The target is the molybdopterin synthase sulfur carrier subunit from Orbilia oligospora, and the sequence used here may be one domain of it.

Target sequence: MASTFTVLYFASAHTYTGKSEDAVPGPMTVSKLFPYLEEKYPGFRKKVLGSCALSVNLDYVDLAEDSEREIQNGDEVGIIPPVSSG

Starting nanobody, the first parent sequence: EVQLLESGGGLVQAGDSLRLSCAASGRTSHIFLVGWFRQAPGKEREFVAAILWFNGSTYYADSVKGRFTISRDNAKNTVYLQMNSLKPEDTAIYYCAAIGNGDSDGPSNPDDYNYWGQGTQVTVSS

Predicted starting complex, target first:
């Protein structure tokens, strides 16, 4: 039985955390995820998360409209920083 | 693991259009960017276009802007490269590639791409 969901760190999120992914105990609403990650990685909200998009199982999540969406154990959550244009 | 399979290459005349497809399979939640690169004989691989997997933001090399369009079909895990107004200098093997979760310096550096297809030949005759 899954007791965690996976958080995937892309680009600068990987750079900041030093990791490609974390197993996070769930279930958890989207609104609680960023505070959880801030506690684990101090400064993460200001340095990285404030400019990131979020996905849950490939679905784009609008943090303003979907904050009460529950992330289930076994889900995969992407932390998606902006990409500089070339 | 992510697997990429290109299709749609062929022989066309200058001015024609061609659409390449890149079907992604495996653990596609690990994909950050999908890009197209091309390599002509005796040349280095050249960035063509990339698309951000989740929101569809697009990036193009200057040499193809206005002629090529990259897009994604969310339901099919497939990325397309629509190539219009083709020129003989577009002749190359076109590779689909993907950046997974991990470090990235942006869409145009082939060394950041973790997954590569086998390539599909595009030949544009005058």
């Amino acid at each position: 039985m899954a007791s965690t969901f996976t958080v995937l760190y892309f680009a600068s999120a990987h750079t900041y955390t030093g990791k490609s992914e974390d197993a996070v105990p769930g279930p958890m609403t989207v609104s609680k995820l960023f505070p959880y990650l801030e506690e684990k990685y101090p400064g993460f909200r200001k340095k990285v998360l404030g400019s990131c998009a979020l996905s849950v199982n490939l679905d784009y999540v609008d943090l303003a409209e979907d904050s009460e969406r529950e992330i289930q154990n076994g889900d995969e959550v992407g932390i998606i920083p902006p990409v500089s244009s070339g | 693991e992510v697997q990429l399979l290109e299709s749609g290459g062929g022989l066309v005349q200058a001015g024609d259009s061609l659409r390449l497809s890149c079907a992604a399979s495996g653990r596609t939640s690990h994909i950050f960017l999908v890009g197209w690169f091309r390599q002509a004989p005796g040349k280095e691989r050249e960035f063509v276009a990339a698309i951000l997997w989740f929101n569809g933001s697009t990036y193009y090399a200057d040499s193809v802007k206005g002629r090529f369009t990259i897009s994604r079909d969310n339901a099919k895990n497939t990325v397309y490269l629509q190539m219009n107004s083709l020129k003989p200098e577009d002749t190359a093997i076109y590779y689909c590639a993907a950046i997974g979760n991990g470090d990235s310096d942006g869409p145009s550096n082939p060394d950041d791409y973790n997954y590569w297809g086998q390539g599909t030949q595009v030949t544009v005759s005058s």

Every structure and every verdict on binding below comes from computation, not from an experiment. Residues are numbered sequentially along each chain as shown.

The first variant carries one swap, Leu33Asp, in CDR1. In the parent sequence, Leu33 packs against the target's Val83, one nonpolar side chain against another. The predicted effect of the swap is negative, and the parent sequence stays as it was. The model finds no reliable placement for Asp33, so its new surroundings can't be described. A likely reason is charge: a carboxylate gains little beside a nonpolar valine and gives up its contact with water to sit there.

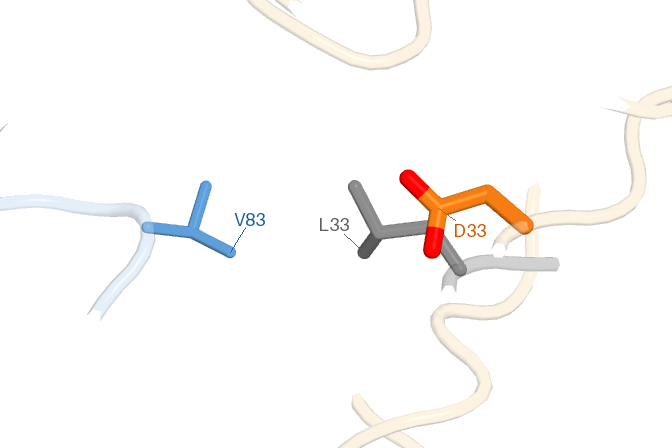
Close-up of Leu33Asp beside the target's Val83, with the old side chain in gray, the new one in orange and the target's residue in blue. Here and below, any dashes link polar atoms that lie close in one sampled model; the text goes by what most predictions agree on, which may be fewer bonds.

The next variant pairs His30Thr in CDR1 with Tyr59His in CDR2. His30 packs on the target's Leu8. Tyr59 packs on the target's Val83 and Ser85, and its side chain hydrogen-bonds to the backbone of Val83. Predicted binding is about the same as the parent sequence's, which is kept. Thr30 still packs on Leu8, but His59 only grazes Val83, Ser85 and Gly86, and the binder's Leu33 and Pro107 also lose their packing on Val83. These losses would suggest a weaker design, so the contacts don't explain the level result.

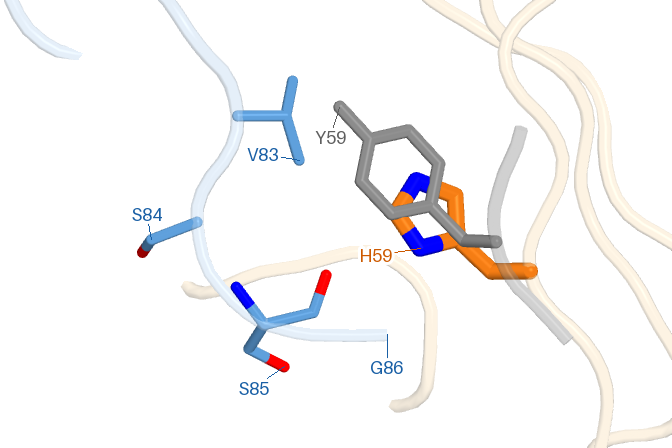
Close-up of Tyr59His with the target's Val83, Ser84, Ser85 and Gly86.

Two CDR1 swaps come together in the following variant: Arg27His and His30Phe. Arg27 forms a salt bridge with the target's Glu76, while His30 packs on the target's Leu8. The variant comes out behind in the prediction, and the parent sequence is retained. Neither new side chain has a dependable modelled position. One plausible factor is that histidine is shorter than arginine and often uncharged, making it a less certain partner for Glu76. The share owed to Phe30 can't be separated out.

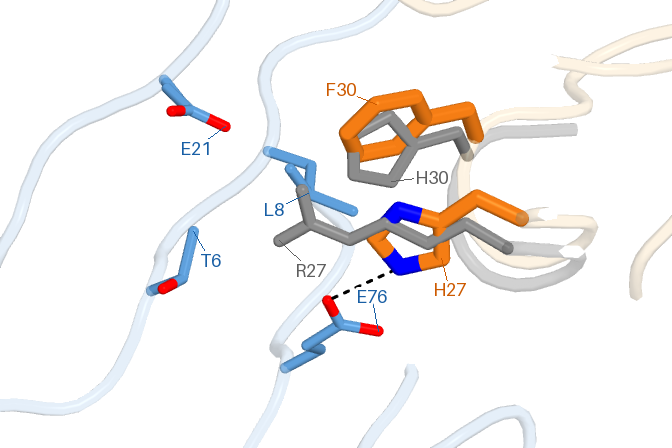
Close-up of Arg27His and His30Phe with the target's Thr6, Leu8, Glu21 and Glu76.

Ser29Asp in CDR1 is tried with Leu52Ile in CDR2. Ser29 hydrogen-bonds to the target's Glu76, and Leu52 makes only slight contact with the target's Val83. Predicted affinity is lower than for the parent sequence, which remains the basis for further swaps. The model is unsure where both new residues sit. Aspartate would bring a second negative charge toward Glu76, and repulsion between the two may contribute, though the pair of swaps was never split.

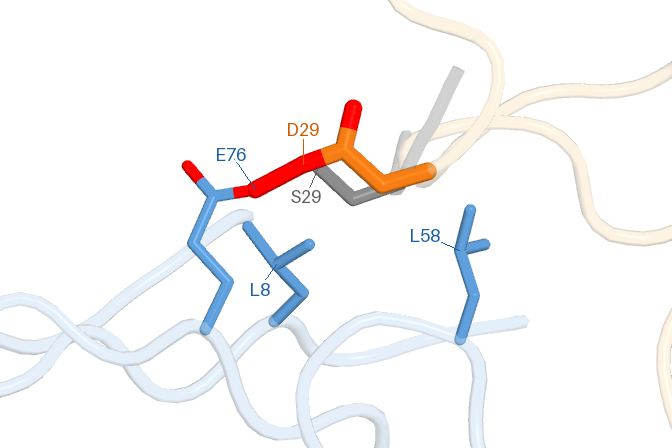
Close-up of Ser29Asp with the target's Leu8, Leu58 and Glu76.

Another variant combines Leu52Phe in CDR2 with Pro107Leu in CDR3. Both positions face the target's Val83: Leu52 touches it lightly, and Pro107 packs on it. Predicted binding is weaker, and the parent sequence is unchanged. Phe52 and Leu107 both lack a trustworthy modelled placement. Since both swaps keep the side chains nonpolar, a loss of hydrophobic character is not an obvious cause, and the contacts offer no better one.

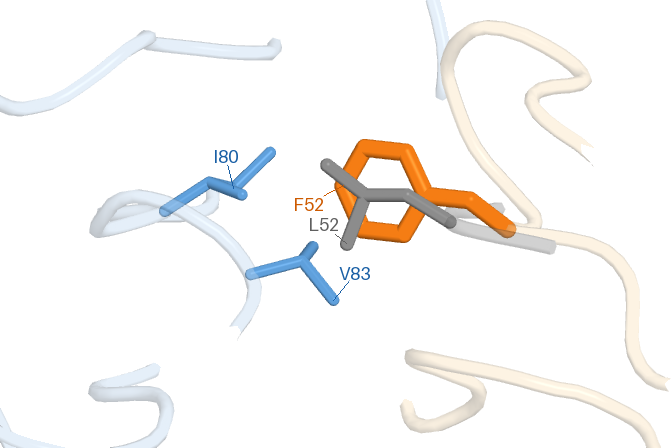
Close-up of Leu52Phe with the target's Ile80 and Val83.

Ser29Leu and Phe32Val, both in CDR1, make up the next variant. Ser29 hydrogen-bonds to the target's Glu76. Phe32 packs on a nonpolar group in the target: Phe10, Ala11, Ile80 and Val83. The prediction places this variant behind the parent sequence, which is carried on. Again the model settles on no clear position for either new side chain. Leucine's side chain cannot hydrogen-bond to Glu76 as serine's does, which may be part of the cost; what Val32 adds to it is unknown.

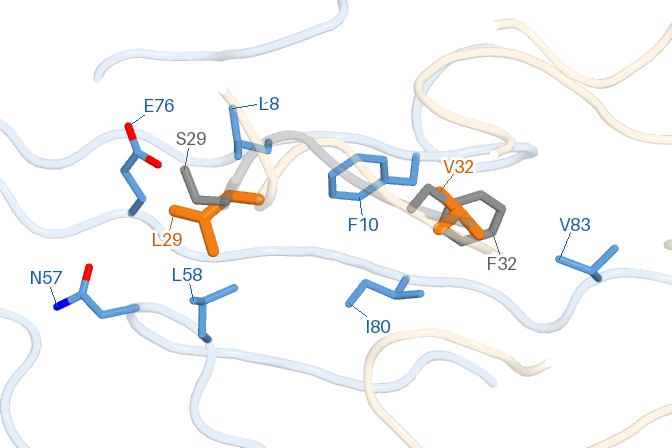
Close-up of Ser29Leu and Phe32Val with the target's Leu8, Phe10, Asn57, Leu58, Glu76, Ile80 and Val83.

Position 29 is changed again, now as Ser29Thr, together with Asn101Leu in CDR3. Ser29 has its hydrogen bond to the target's Glu76. Asn101 packs on the target's Phe10, and its side chain hydrogen-bonds to the backbone of Ser20. Here the predicted effect is positive, and the variant becomes the new parent sequence with both swaps. Thr29 keeps the hydrogen bond and also packs on Leu58 and Glu76. Leu101 gives up the hydrogen bond to Ser20 but packs on Leu8, Phe10 and Ser20. Nonpolar leucine probably suits Leu8 and Phe10 better than asparagine does, although the gain belongs to the pair as tested.

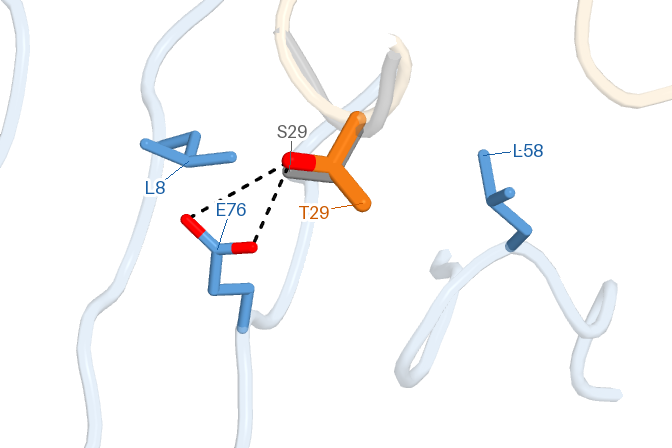
Close-up of Ser29Thr with the target's Leu8, Leu58 and Glu76.

From this parent sequence, Thr29Ser restores the earlier residue in CDR1, and Pro107Val alters CDR3. Thr29 hydrogen-bonds to the target's Glu76 and packs on Leu58 and Glu76; Pro107 packs on the target's Val83. The two designs are predicted to bind about equally well, so the parent sequence stands. Ser29 keeps the hydrogen bond and the packing on Leu58. Val107 still packs on Val83 and adds a backbone-to-backbone hydrogen bond with Ser84. Nearby, the binder's Asp105 gains packing on Ala11 and backbone hydrogen bonds to Ser84, while Tyr59 loses its packing on Ser85. Serine and threonine share a hydroxyl group, which may be why so little changes at position 29.

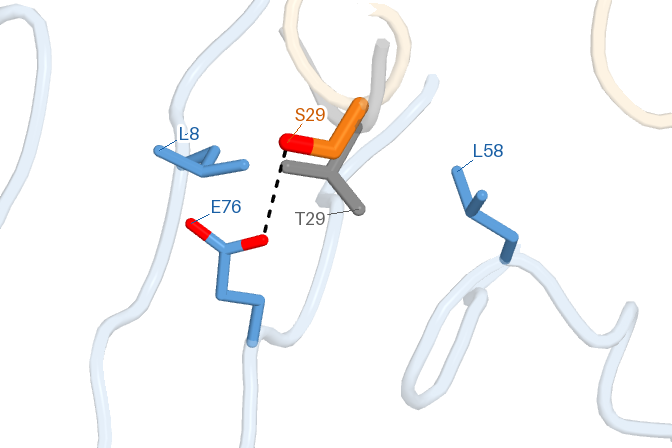
Close-up of Thr29Ser with the target's Leu8, Leu58 and Glu76.

Phe54Gly is a single swap in CDR2. Phe54 packs on the target's Phe10, Ser55, Leu58 and Ile80. Without it, predicted affinity is lower, and the parent sequence is kept. Gly54 merely brushes the target's Tyr60, and the neighboring Asn55 loses its own packing on Tyr60. The likely reason is simple: glycine has no side chain with which to cover the nonpolar surface that the phenylalanine ring covered.

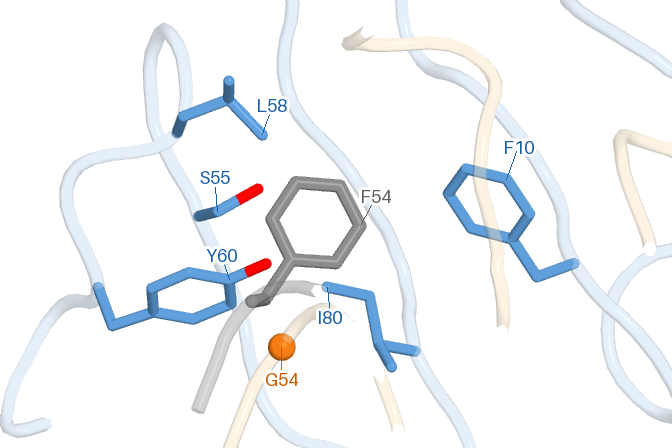
Close-up of Phe54Gly with the target's Phe10, Ser55, Leu58, Tyr60 and Ile80.

Ile31Val in CDR1 and Tyr59Asn in CDR2 are made together. Ile31 has slight contact with the target's Phe10, and Tyr59 now packs on the target's Val83 and Ser85. This variant falls behind in the prediction, leaving the parent sequence in place. Val31 touches Phe10 as lightly as isoleucine did. Asn59 still packs on Ser85 but no longer on Val83. Elsewhere, His30 gains a hydrogen bond to Glu76 while Thr29 loses its packing there. Asparagine has no aromatic ring to lay against Val83, a probable but unisolated cause.

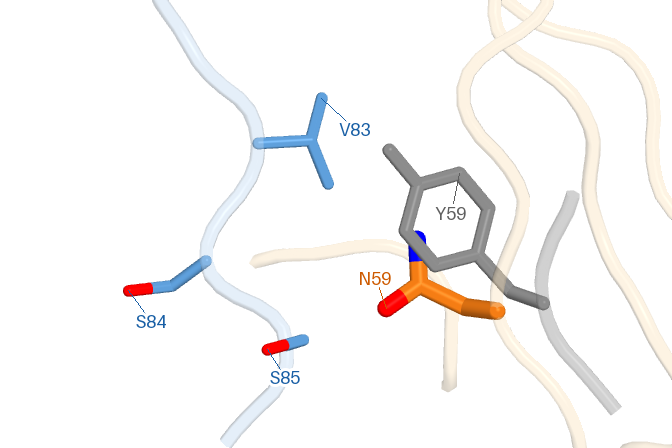
Close-up of Tyr59Asn with the target's Val83, Ser84 and Ser85.

At position 33 in CDR1, the swap is now Leu33Tyr, made alone. Leu33 packs on the target's Val83. Predicted binding is weaker with tyrosine, and the parent sequence goes forward unaltered. Tyr33 does pack on Val83, but around it Asn55 loses its packing on Tyr60, and Tyr59 loses its packing on Val83. The larger side chain may be crowding its neighbors.

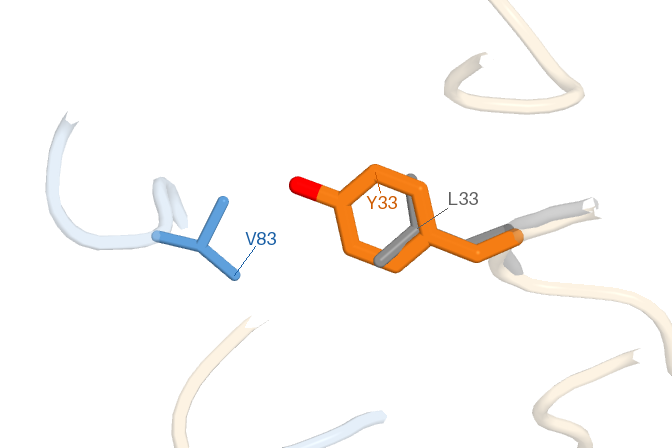
Close-up of Leu33Tyr with the target's Val83.

Two CDR2 swaps follow, Phe54Gln and Tyr59His. Phe54 packs on the target's Phe10, Ser55, Leu58 and Ile80; Tyr59 packs on Val83 and Ser85. The predicted effect is negative, so neither swap is adopted. Gln54 hydrogen-bonds to Ser55 and packs on Ile80, but its packing on Phe10 and Leu58 is gone. His59 has only glancing contact with Val83, Ser84 and Ser85. A polar glutamine is probably a poor replacement for an aromatic ring on this largely nonpolar patch, though His59 may share the blame.

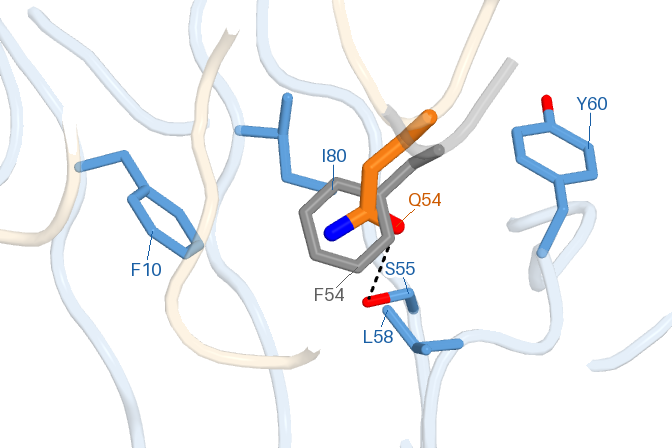
Close-up of Phe54Gln with the target's Phe10, Ser55, Leu58, Tyr60 and Ile80.

The next variant joins Asn55Ala in CDR2 to Gly106Thr in CDR3. Asn55 packs on the target's Tyr60, while Gly106 has no lasting contact with the target. This variant comes out ahead in the prediction and becomes the parent sequence, carrying both swaps. Ala55 still packs on Tyr60, and Thr106 makes no steady contact either. Thr29 gains packing on Asn57, but Phe54 loses its packing on Phe10, and Tyr59 loses its packing on Ser85. This mixed exchange doesn't account for the improvement, nor does it show which swap matters.

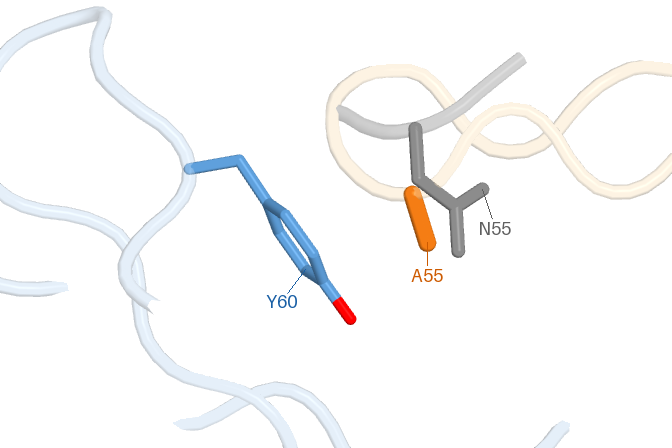
Close-up of Asn55Ala with the target's Tyr60.

His30Gly in CDR1 is combined with Asp105Ile in CDR3. His30 packs on the target's Leu8, and Asp105 packs on the target's Ala11. Predicted affinity is far lower, and the parent sequence is retained. Gly30 only skims Leu8 and Phe10, whereas Ile105 still packs on Ala11. Arg27 gains a salt bridge with Glu21 and Phe54 gains packing on Tyr60, but Ala55 loses its packing on Tyr60, and Tyr59 and Pro107 lose theirs on Val83. Glycine's missing side chain may explain the weaker contact with Leu8, but not by itself so large a drop.

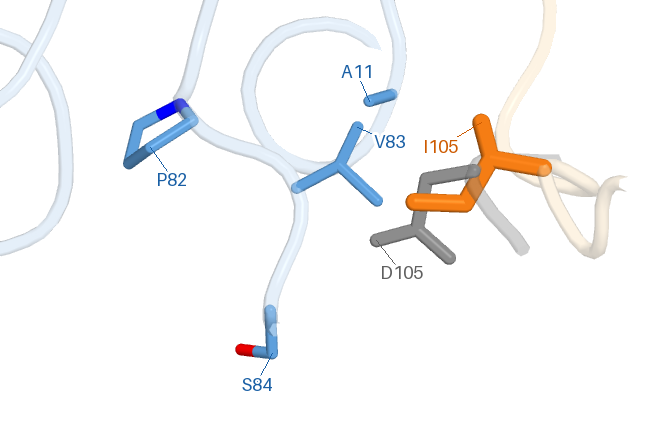
Close-up of Asp105Ile with the target's Ala11, Pro82, Val83 and Ser84.

Leu33Tyr returns in CDR1, this time with Leu101Phe in CDR3. In the current parent sequence, Leu33 only grazes the target's Val83, while Leu101 packs on Leu8, Phe10 and Ser20. Predicted binding is much weaker, and the parent sequence holds. The model gives no firm position for either aromatic residue. Both are bulkier than leucine, so poor fit is a reasonable suspicion. Tyr33 was already unfavorable alone, but Phe101 has not been tested apart from it.

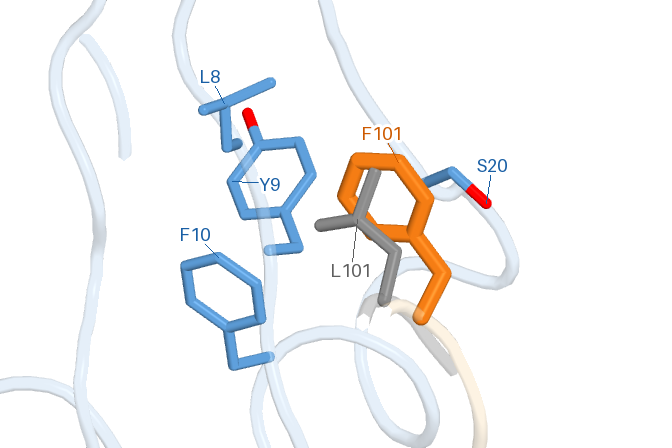
Close-up of Leu101Phe with the target's Leu8, Tyr9, Phe10 and Ser20.

Phe32Leu is a single CDR1 swap. Phe32 packs on the target's Phe10, Ala11, Ile80 and Val83. The variant is predicted to bind more strongly than its parent sequence and replaces it. Leu32 packs on Phe10 and Val83 but not on Ala11 or Ile80, while Asp105 gains packing on Val83. Leucine keeps the position nonpolar with a smaller side chain, which may let its neighbors settle better, though the contacts alone don't prove it.

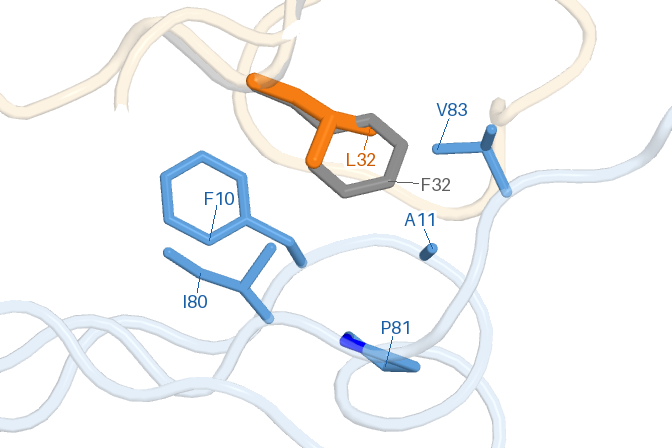
Close-up of Phe32Leu with the target's Phe10, Ala11, Ile80, Pro81 and Val83.

This last variant is the best design overall, predicted to bind far more strongly than the starting nanobody. It carries Ser29Thr, Phe32Leu, Asn55Ala, Asn101Leu and Gly106Thr.

Final nanobody sequence: EVQLLESGGGLVQAGDSLRLSCAASGRTTHILLVGWFRQAPGKEREFVAAILWFAGSTYYADSVKGRFTISRDNAKNTVYLQMNSLKPEDTAIYYCAAIGLGDSDTPSNPDDYNYWGQGTQVTVSS

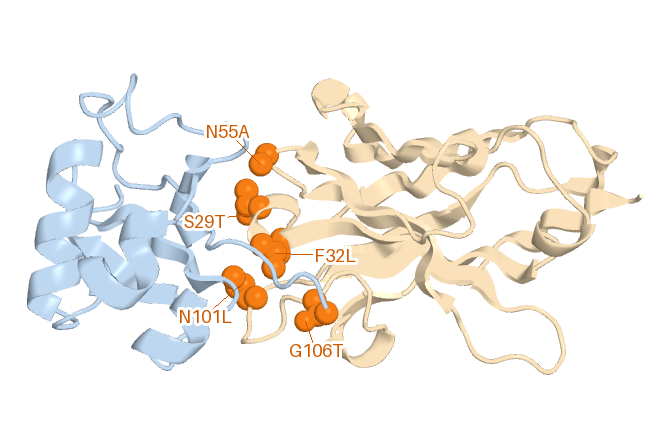
The whole final complex, with the target in pale blue, the binder in pale orange and the side chains that differ from the start as orange spheres.

Taken together, the predictions favor a binder that covers the target's nonpolar surface with well-sized side chains and meets its charged and polar spots at the edges. Binder position 54 wants a large aromatic residue: phenylalanine lies over Ser55, Leu58, Tyr60 and Ile80 in the final model, glycine alone is unfavorable, and glutamine fares poorly in a pair. Position 33 favors leucine over aspartate or tyrosine, even where its contact with Val83 is slight. At position 32, leucine is preferred to phenylalanine; valine did poorly, but only alongside Ser29Leu.

Position 101 appears to suit leucine, which packs on Leu8, Phe10 and Ser20, though its gain came with Ser29Thr. Near Glu76, position 29 favors a small hydroxyl side chain, with serine and threonine close to interchangeable; aspartate and leucine both appeared in weaker pairs. Arg27 is worth keeping for its salt bridge with Glu76, with the caution that its replacement was tested only in a pair. At position 59, tyrosine is the safe choice against Val83, since asparagine did poorly in a pair and histidine gave mixed results.

In CDR3, Asp103 was never varied, but its hydrogen bonds to His14 and Thr15 in the final model are a reason to preserve it. Pro107 packs on Val83, and valine seems tolerated there. What the predictions advise against is added negative charge near Glu76 or Val83, loss of the ring at position 54, and extra bulk at position 33.